# Swapping side chains on a two-helix interface against AdhR

## The starting interface

The target was AdhR, an HTH-type transcriptional regulator from Negativicutes, and the binder was a 68-residue minibinder. Everything said here about structure or binding was computed; none of it was measured at the bench.

Target sequence: MPYTIGEIAKYLNIPSSTLRFYDKMGLMPFVDRSESGIRLFKDSDIEWLLIIDCLKKSGMPVKNIREFIKLVEQGDASIDKRLEMFQQQRRHVEETIASLEEQLKILKFKCWYYKTAKEAGTTKVPRNMKEDELPEEFRPVRHKLRRLNEK
Starting design: RRRVSEEELQRDVNDAAEQAEWFLESEPNDEAYDLVFEVFRELEEDYGVDGGEFDELIERFRRRRDAQ

The starting design laid two helices against the target. Helix 1 carried D15, Q19, A20, W22 and F23. D15 hydrogen-bonded to the target's S17 and T18, while W22 sat among Y22, M25, K56, V62 and I65. Just past that helix, E27 formed a salt bridge with the target's R66.

Helix 2 supplied a greasy strip, L35, V36, V39, F40 and L43, which lay mostly over the target's F21, R20 and K24. Beside it ran the acids E38, E42 and D46, paired with the target's K24, R20 and R39. The target's surface here is thus a mix of exposed hydrophobic side chains and many positive charges.

## The M25 edge, R20 and K24

Trial 1 was F23T, on helix 1. F23 touched only the target's M25. The swap gave a better predicted binder, and F23T was carried forward. T23 still reached M25, and the binder's L35 now met it too, while W22 let go of it. Perhaps the smaller side chain left room for L35, though the contacts explain the gain only loosely.

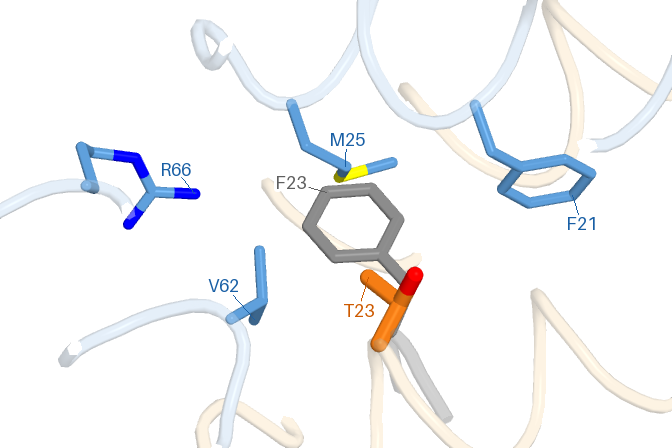
Close-up of F23T with the target's F21, M25, V62 and R66; the old side chain is gray, the new one orange and the target's residues blue. In every panel, a dashed line is a polar contact in that particular model; some don't hold up in repeat predictions, and the text doesn't count them.

Trial 2 moved to helix 2 with L43A. L43 packed against the target's S17 and R20. Predicted binding was far weaker, so the running best stayed as it was. A43 made only slight contact with R20, and the neighboring E42 lost its salt bridge with K24. The likely reason is size: alanine is too short to fill leucine's place.

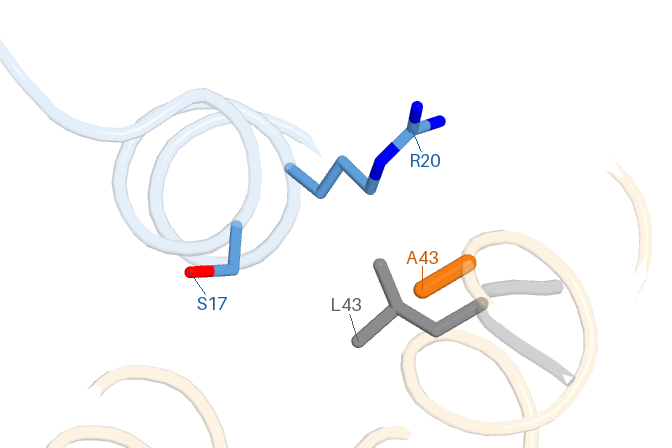
Close-up of L43A with the target's S17 and R20.

In trial 3 the swap was E38K, also on helix 2, where E38 formed a salt bridge with the target's K24. It was computed to be unfavorable, and E38 was kept. K38 still lay against K24, but an attraction between opposite charges had become a meeting of two positive ones, which probably accounts for the loss.

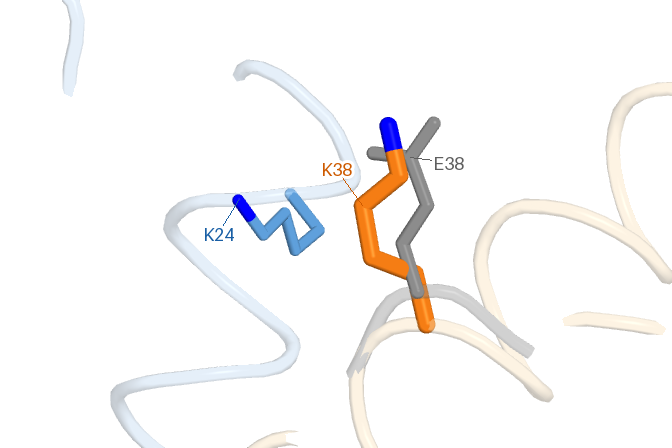
Close-up of E38K with the target's K24.

## The F21 face and its flanks

Trial 4 paired two swaps, A20L and E27R. A20, on helix 1, packed against the target's F21; E27, in the loop after it, touched K63 and formed the salt bridge with R66. The pair made a far poorer predicted binder and was dropped. L20 had no lasting contact with the target, and R27 sat near R66 with the same charge. W22 also lost its hydrogen bond to the backbone of M60 and its contact with I65. Like charges at R66 probably hurt, but the two swaps can't be separated.

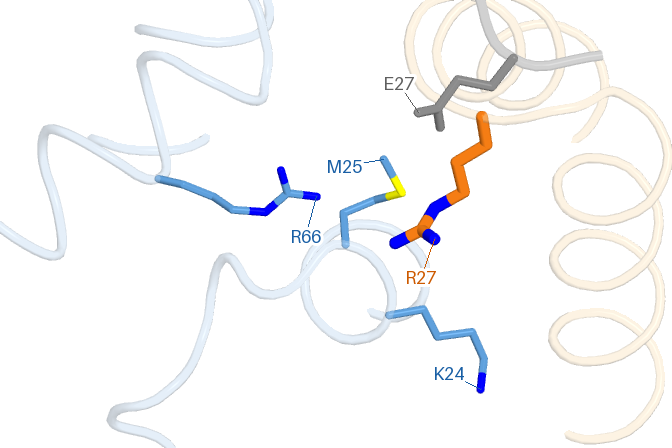
Close-up of E27R with the target's K24, M25 and R66, the old binder laid onto the new pose.

Trial 5 combined V36Y and L43H on helix 2. V36 packed against the target's F21, and L43 against S17 and R20. Predicted binding was far weaker, and the running best was unchanged. The model could not settle on a reliable pose, so there are no new contacts to interpret, and neither swap can be singled out.

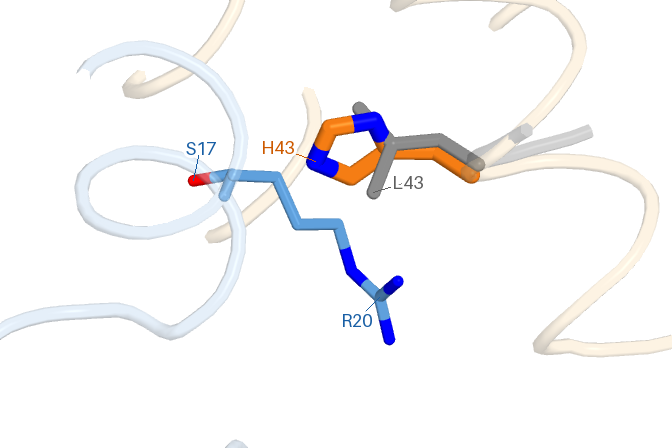
Close-up of L43H with the target's S17 and R20.

Next, trial 6 put a charge at the same helix 2 position: L43K, again replacing the leucine that lay against S17 and R20. This too was computed to be highly unfavorable, and L43 stayed. Once more the pose was unreliable. A positive charge in place of a greasy side chain next to the target's R20 is a plausible cause.

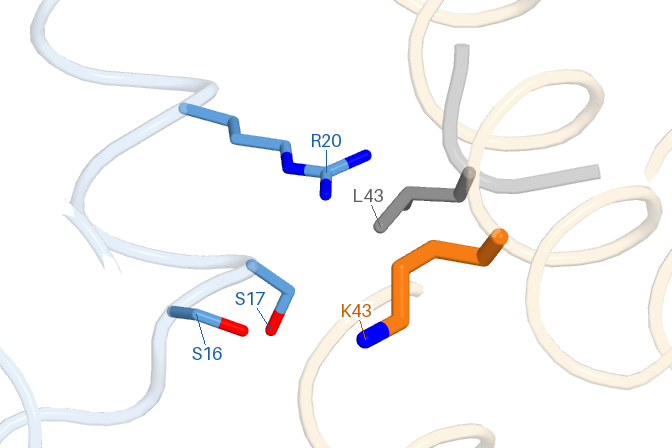
Close-up of L43K with the target's S16, S17 and R20.

Trial 7 was Q19M on helix 1. Q19 hydrogen-bonded to the target's T18 and K56 and packed against T18 and F21. The methionine version was the better predicted binder and became the running best. M19 gave up the hydrogen bonds but packed against T18, F21, Y22 and K56. Broader nonpolar contact, especially with the two aromatic rings, probably outweighed the lost polar ones.

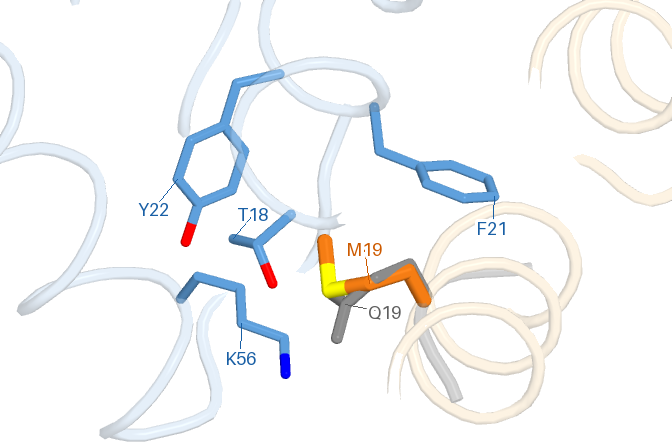
Close-up of Q19M with the target's T18, F21, Y22 and K56.

## From K56 across to P15

Trial 8 joined R2H and E18V. R2, near the start of the chain, had no lasting contact with the target; E18, on helix 1, formed a salt bridge with K56. Predicted binding was about level with the running best, which was kept. H2 was as remote as R2, and V18 hardly met K56. The E18 salt bridge may therefore add little, though the swaps were made together.

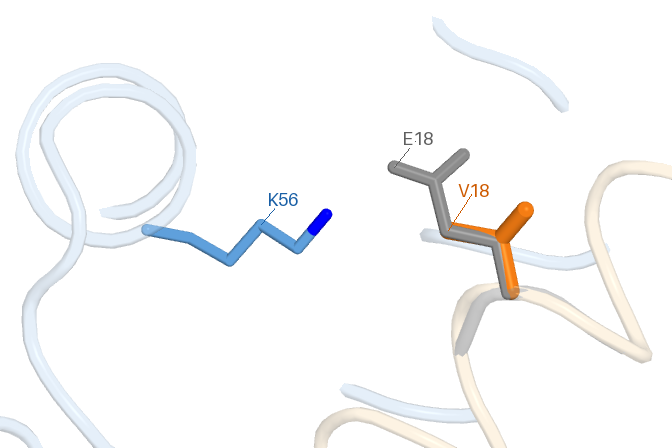
Close-up of E18V with the target's K56.

Trial 9 was V39I, in the middle of helix 2, where V39 packed against the target's R20, F21 and K24. The outcome was roughly a tie, and V39 remained. I39 touched the same three residues, while L35 lost K24 and F40 lost F21. One extra carbon on an already greasy side chain seems to have changed little overall.

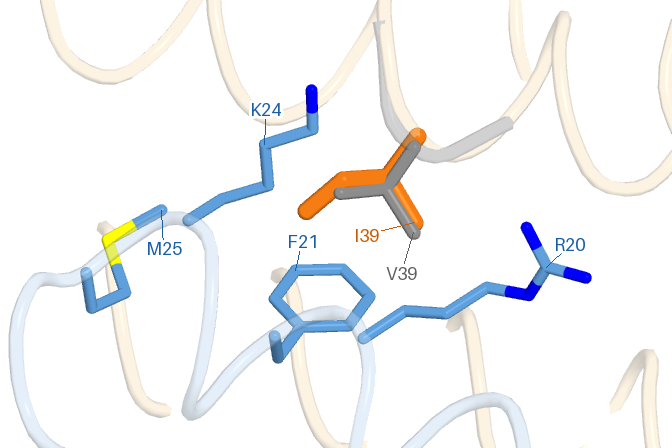
Close-up of V39I with the target's R20, F21, K24 and M25.

Trial 10 brought D12E and V36I together. D12, on helix 1, came only marginally close to the target's P15 and S17; V36, on helix 2, packed against F21. The double swap was computed to be favorable, and both changes were carried forward. E12 now packed against P15 and hydrogen-bonded to S16 and S17, including their backbone. I36 held the same F21 contact as before. Glutamate's extra length probably let it reach the serines, but how much each swap contributed is unknown.

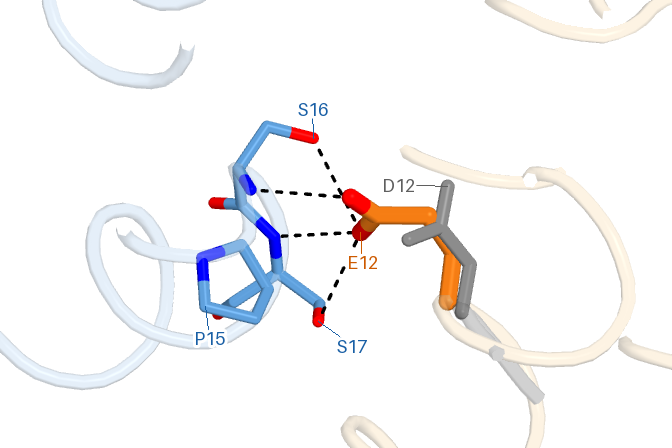
Close-up of D12E with the target's P15, S16 and S17.

Trial 11 changed two helix 1 acids, E12Y and D15E. E12 had the contacts just described, and D15 packed against P15 and hydrogen-bonded to S17 and T18, including T18's backbone. The result was a poorer predicted binder, so E12 and D15 stayed. Y12 scarcely met S17, and E15 kept P15 and S17 but lost T18. Fewer polar contacts with this stretch of the target probably explain the drop, without showing which swap mattered more.

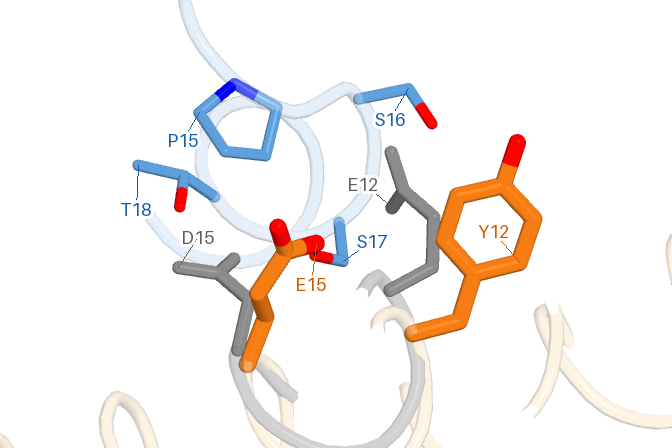
Close-up of D15E and E12Y with the target's P15, S16, S17 and T18.

## The R66 side and the center of the interface

In trial 12 the swaps were E27D, in the loop, and V39S, on helix 2. E27 touched the target's V62 and formed the salt bridge with R66; V39 packed against R20, F21 and K24. Predicted binding was much weaker, and neither swap was kept. D27 had no lasting contact with the target, S39 retained only F21, and I36 lost F21. A new hydrogen bond from Y47 to S16 did not make up for this. A shorter acid and a smaller, polar side chain both plausibly cost contact, in unknown shares.

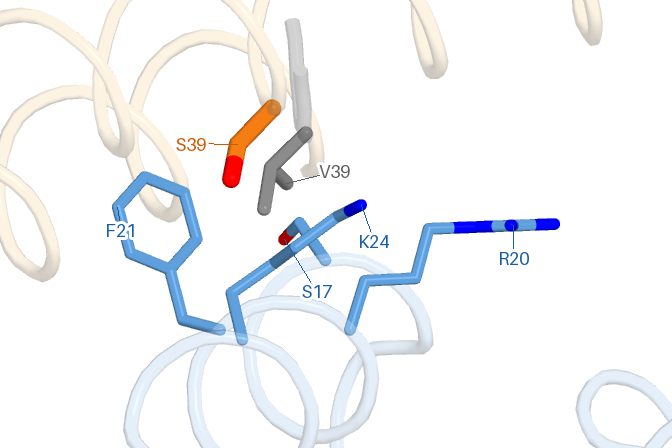
Close-up of V39S with the target's S17, R20, F21 and K24.

Trial 13 paired E38I and V39I on helix 2. E38 formed its salt bridge with K24, and V39 had its usual three partners. The double swap came out about even, and the running best stood. I38 grazed K24, while I39 kept all of V39's contacts. Losing the negative charge at 38 seems to have been tolerable here, unlike reversing it in E38K.

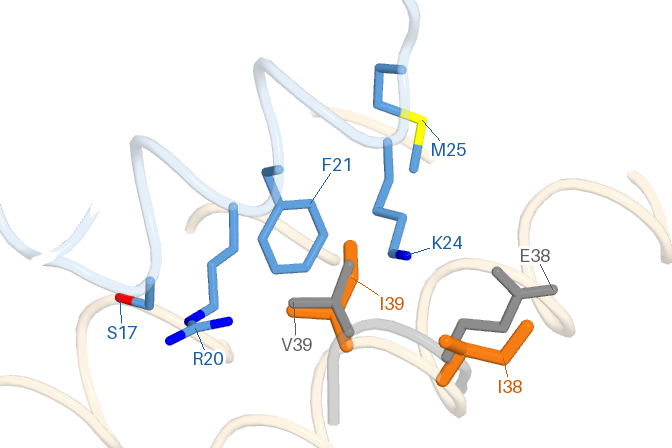
Close-up of V39I and E38I with the target's S17, R20, F21, K24 and M25.

Trial 14 was M19F on helix 1, replacing the methionine that lay against T18, F21, Y22 and K56. It was a far poorer predicted binder, and M19 stayed. F19 touched the same four residues; the one recorded loss was A20's contact with F21. The contacts don't account for so large a drop, although a stiff ring may fit this spot less well than a flexible chain.

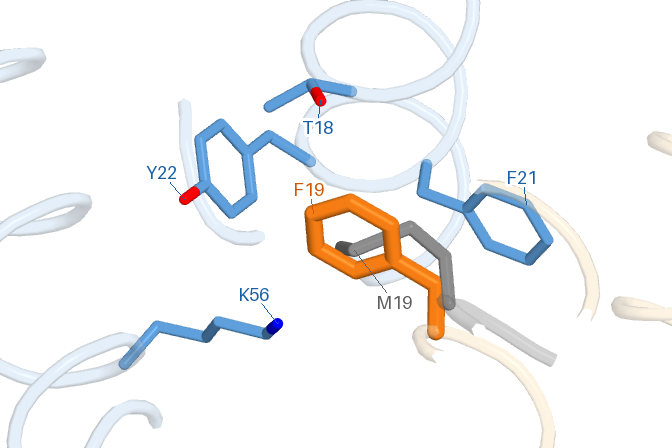
Close-up of M19F with the target's T18, F21, Y22 and K56.

Trial 15 was S26T, at the end of helix 1. S26 made only faint contact with the target's P61, V62 and K63. The swap was computed to be unfavorable, and S26 was retained. T26 packed against K63, but W22 lost P61, and E27 lost both V62 and its salt bridge with R66. The added bulk may have disturbed these more useful neighbors.

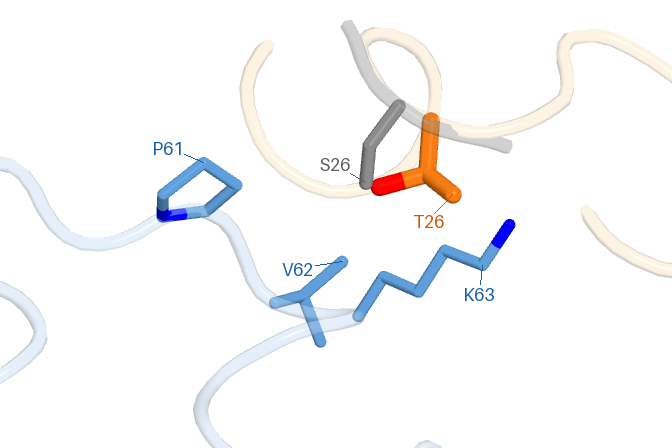
Close-up of S26T with the target's P61, V62 and K63.

Trial 16 was W22E on helix 1. W22 packed against Y22, K56, P61, V62 and I65 and hydrogen-bonded to the backbone of M60. Predicted binding was weaker, and the tryptophan was kept. E22 formed a salt bridge with K56, but E18 lost its own, and M19 no longer touched T18 or Y22. One salt bridge probably could not replace a large aromatic side chain's broad nonpolar contact.

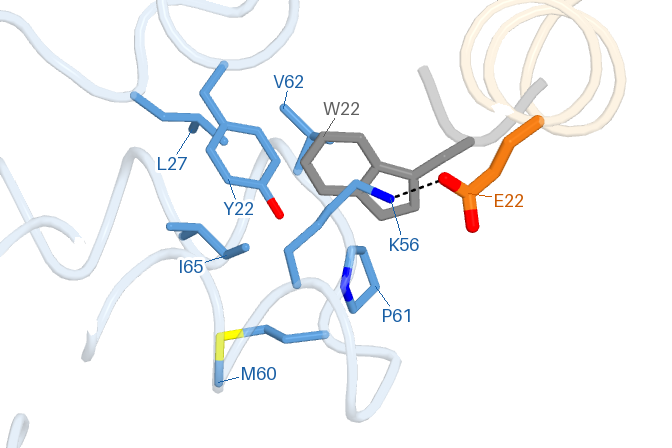
Close-up of W22E with the target's Y22, L27, K56, M60, P61, V62 and I65.

## The final design

The overall best was the design from trial 10, the start plus F23T, Q19M, D12E and V36I. It was a far better predicted binder than the starting design, with a confidently predicted interface.

Final design: RRRVSEEELQREVNDAAEMAEWTLESEPNDEAYDLIFEVFRELEEDYGVDGGEFDELIERFRRRRDAQ

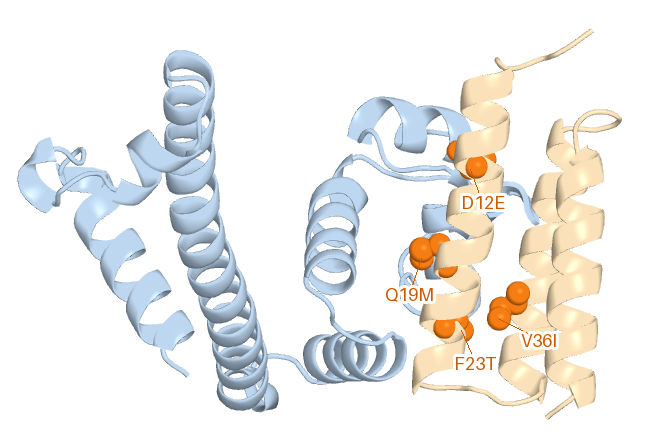
The whole final complex, target pale blue and binder pale orange, with the side chains that differ from the start as orange spheres.

## What this target wants from a binder

The predictions favor a greasy core with acids around it. On helix 1, W22 supplies broad aromatic contact across Y22, P61, V62 and I65, and position 19 favors a flexible, nonpolar methionine over glutamine or phenylalanine. Position 23, by M25, does better with threonine than with phenylalanine. On helix 2, position 43 favors leucine: alanine and lysine each fared far worse alone, as did histidine alongside V36Y. Position 39 accepts valine or isoleucine, while serine was part of a failed pair. Isoleucine at 36 came with a gain, but only together with D12E.

Near P15, S16 and S17, the predictions favor acids that can hydrogen-bond, with E12 and D15 the best combination tried. E27 appears well matched to R66; both swaps there did badly, though each had a partner. At 38, facing K24, a positive charge is best avoided, while the negative one may be dispensable, as may E18's near K56.

Above all, the predictions speak against adding positive charge beside R20, K24 or R66, and against trimming the side chains that cover F21 and R20. They also advise care with quiet positions such as S26, where a small addition came with lost contacts next door.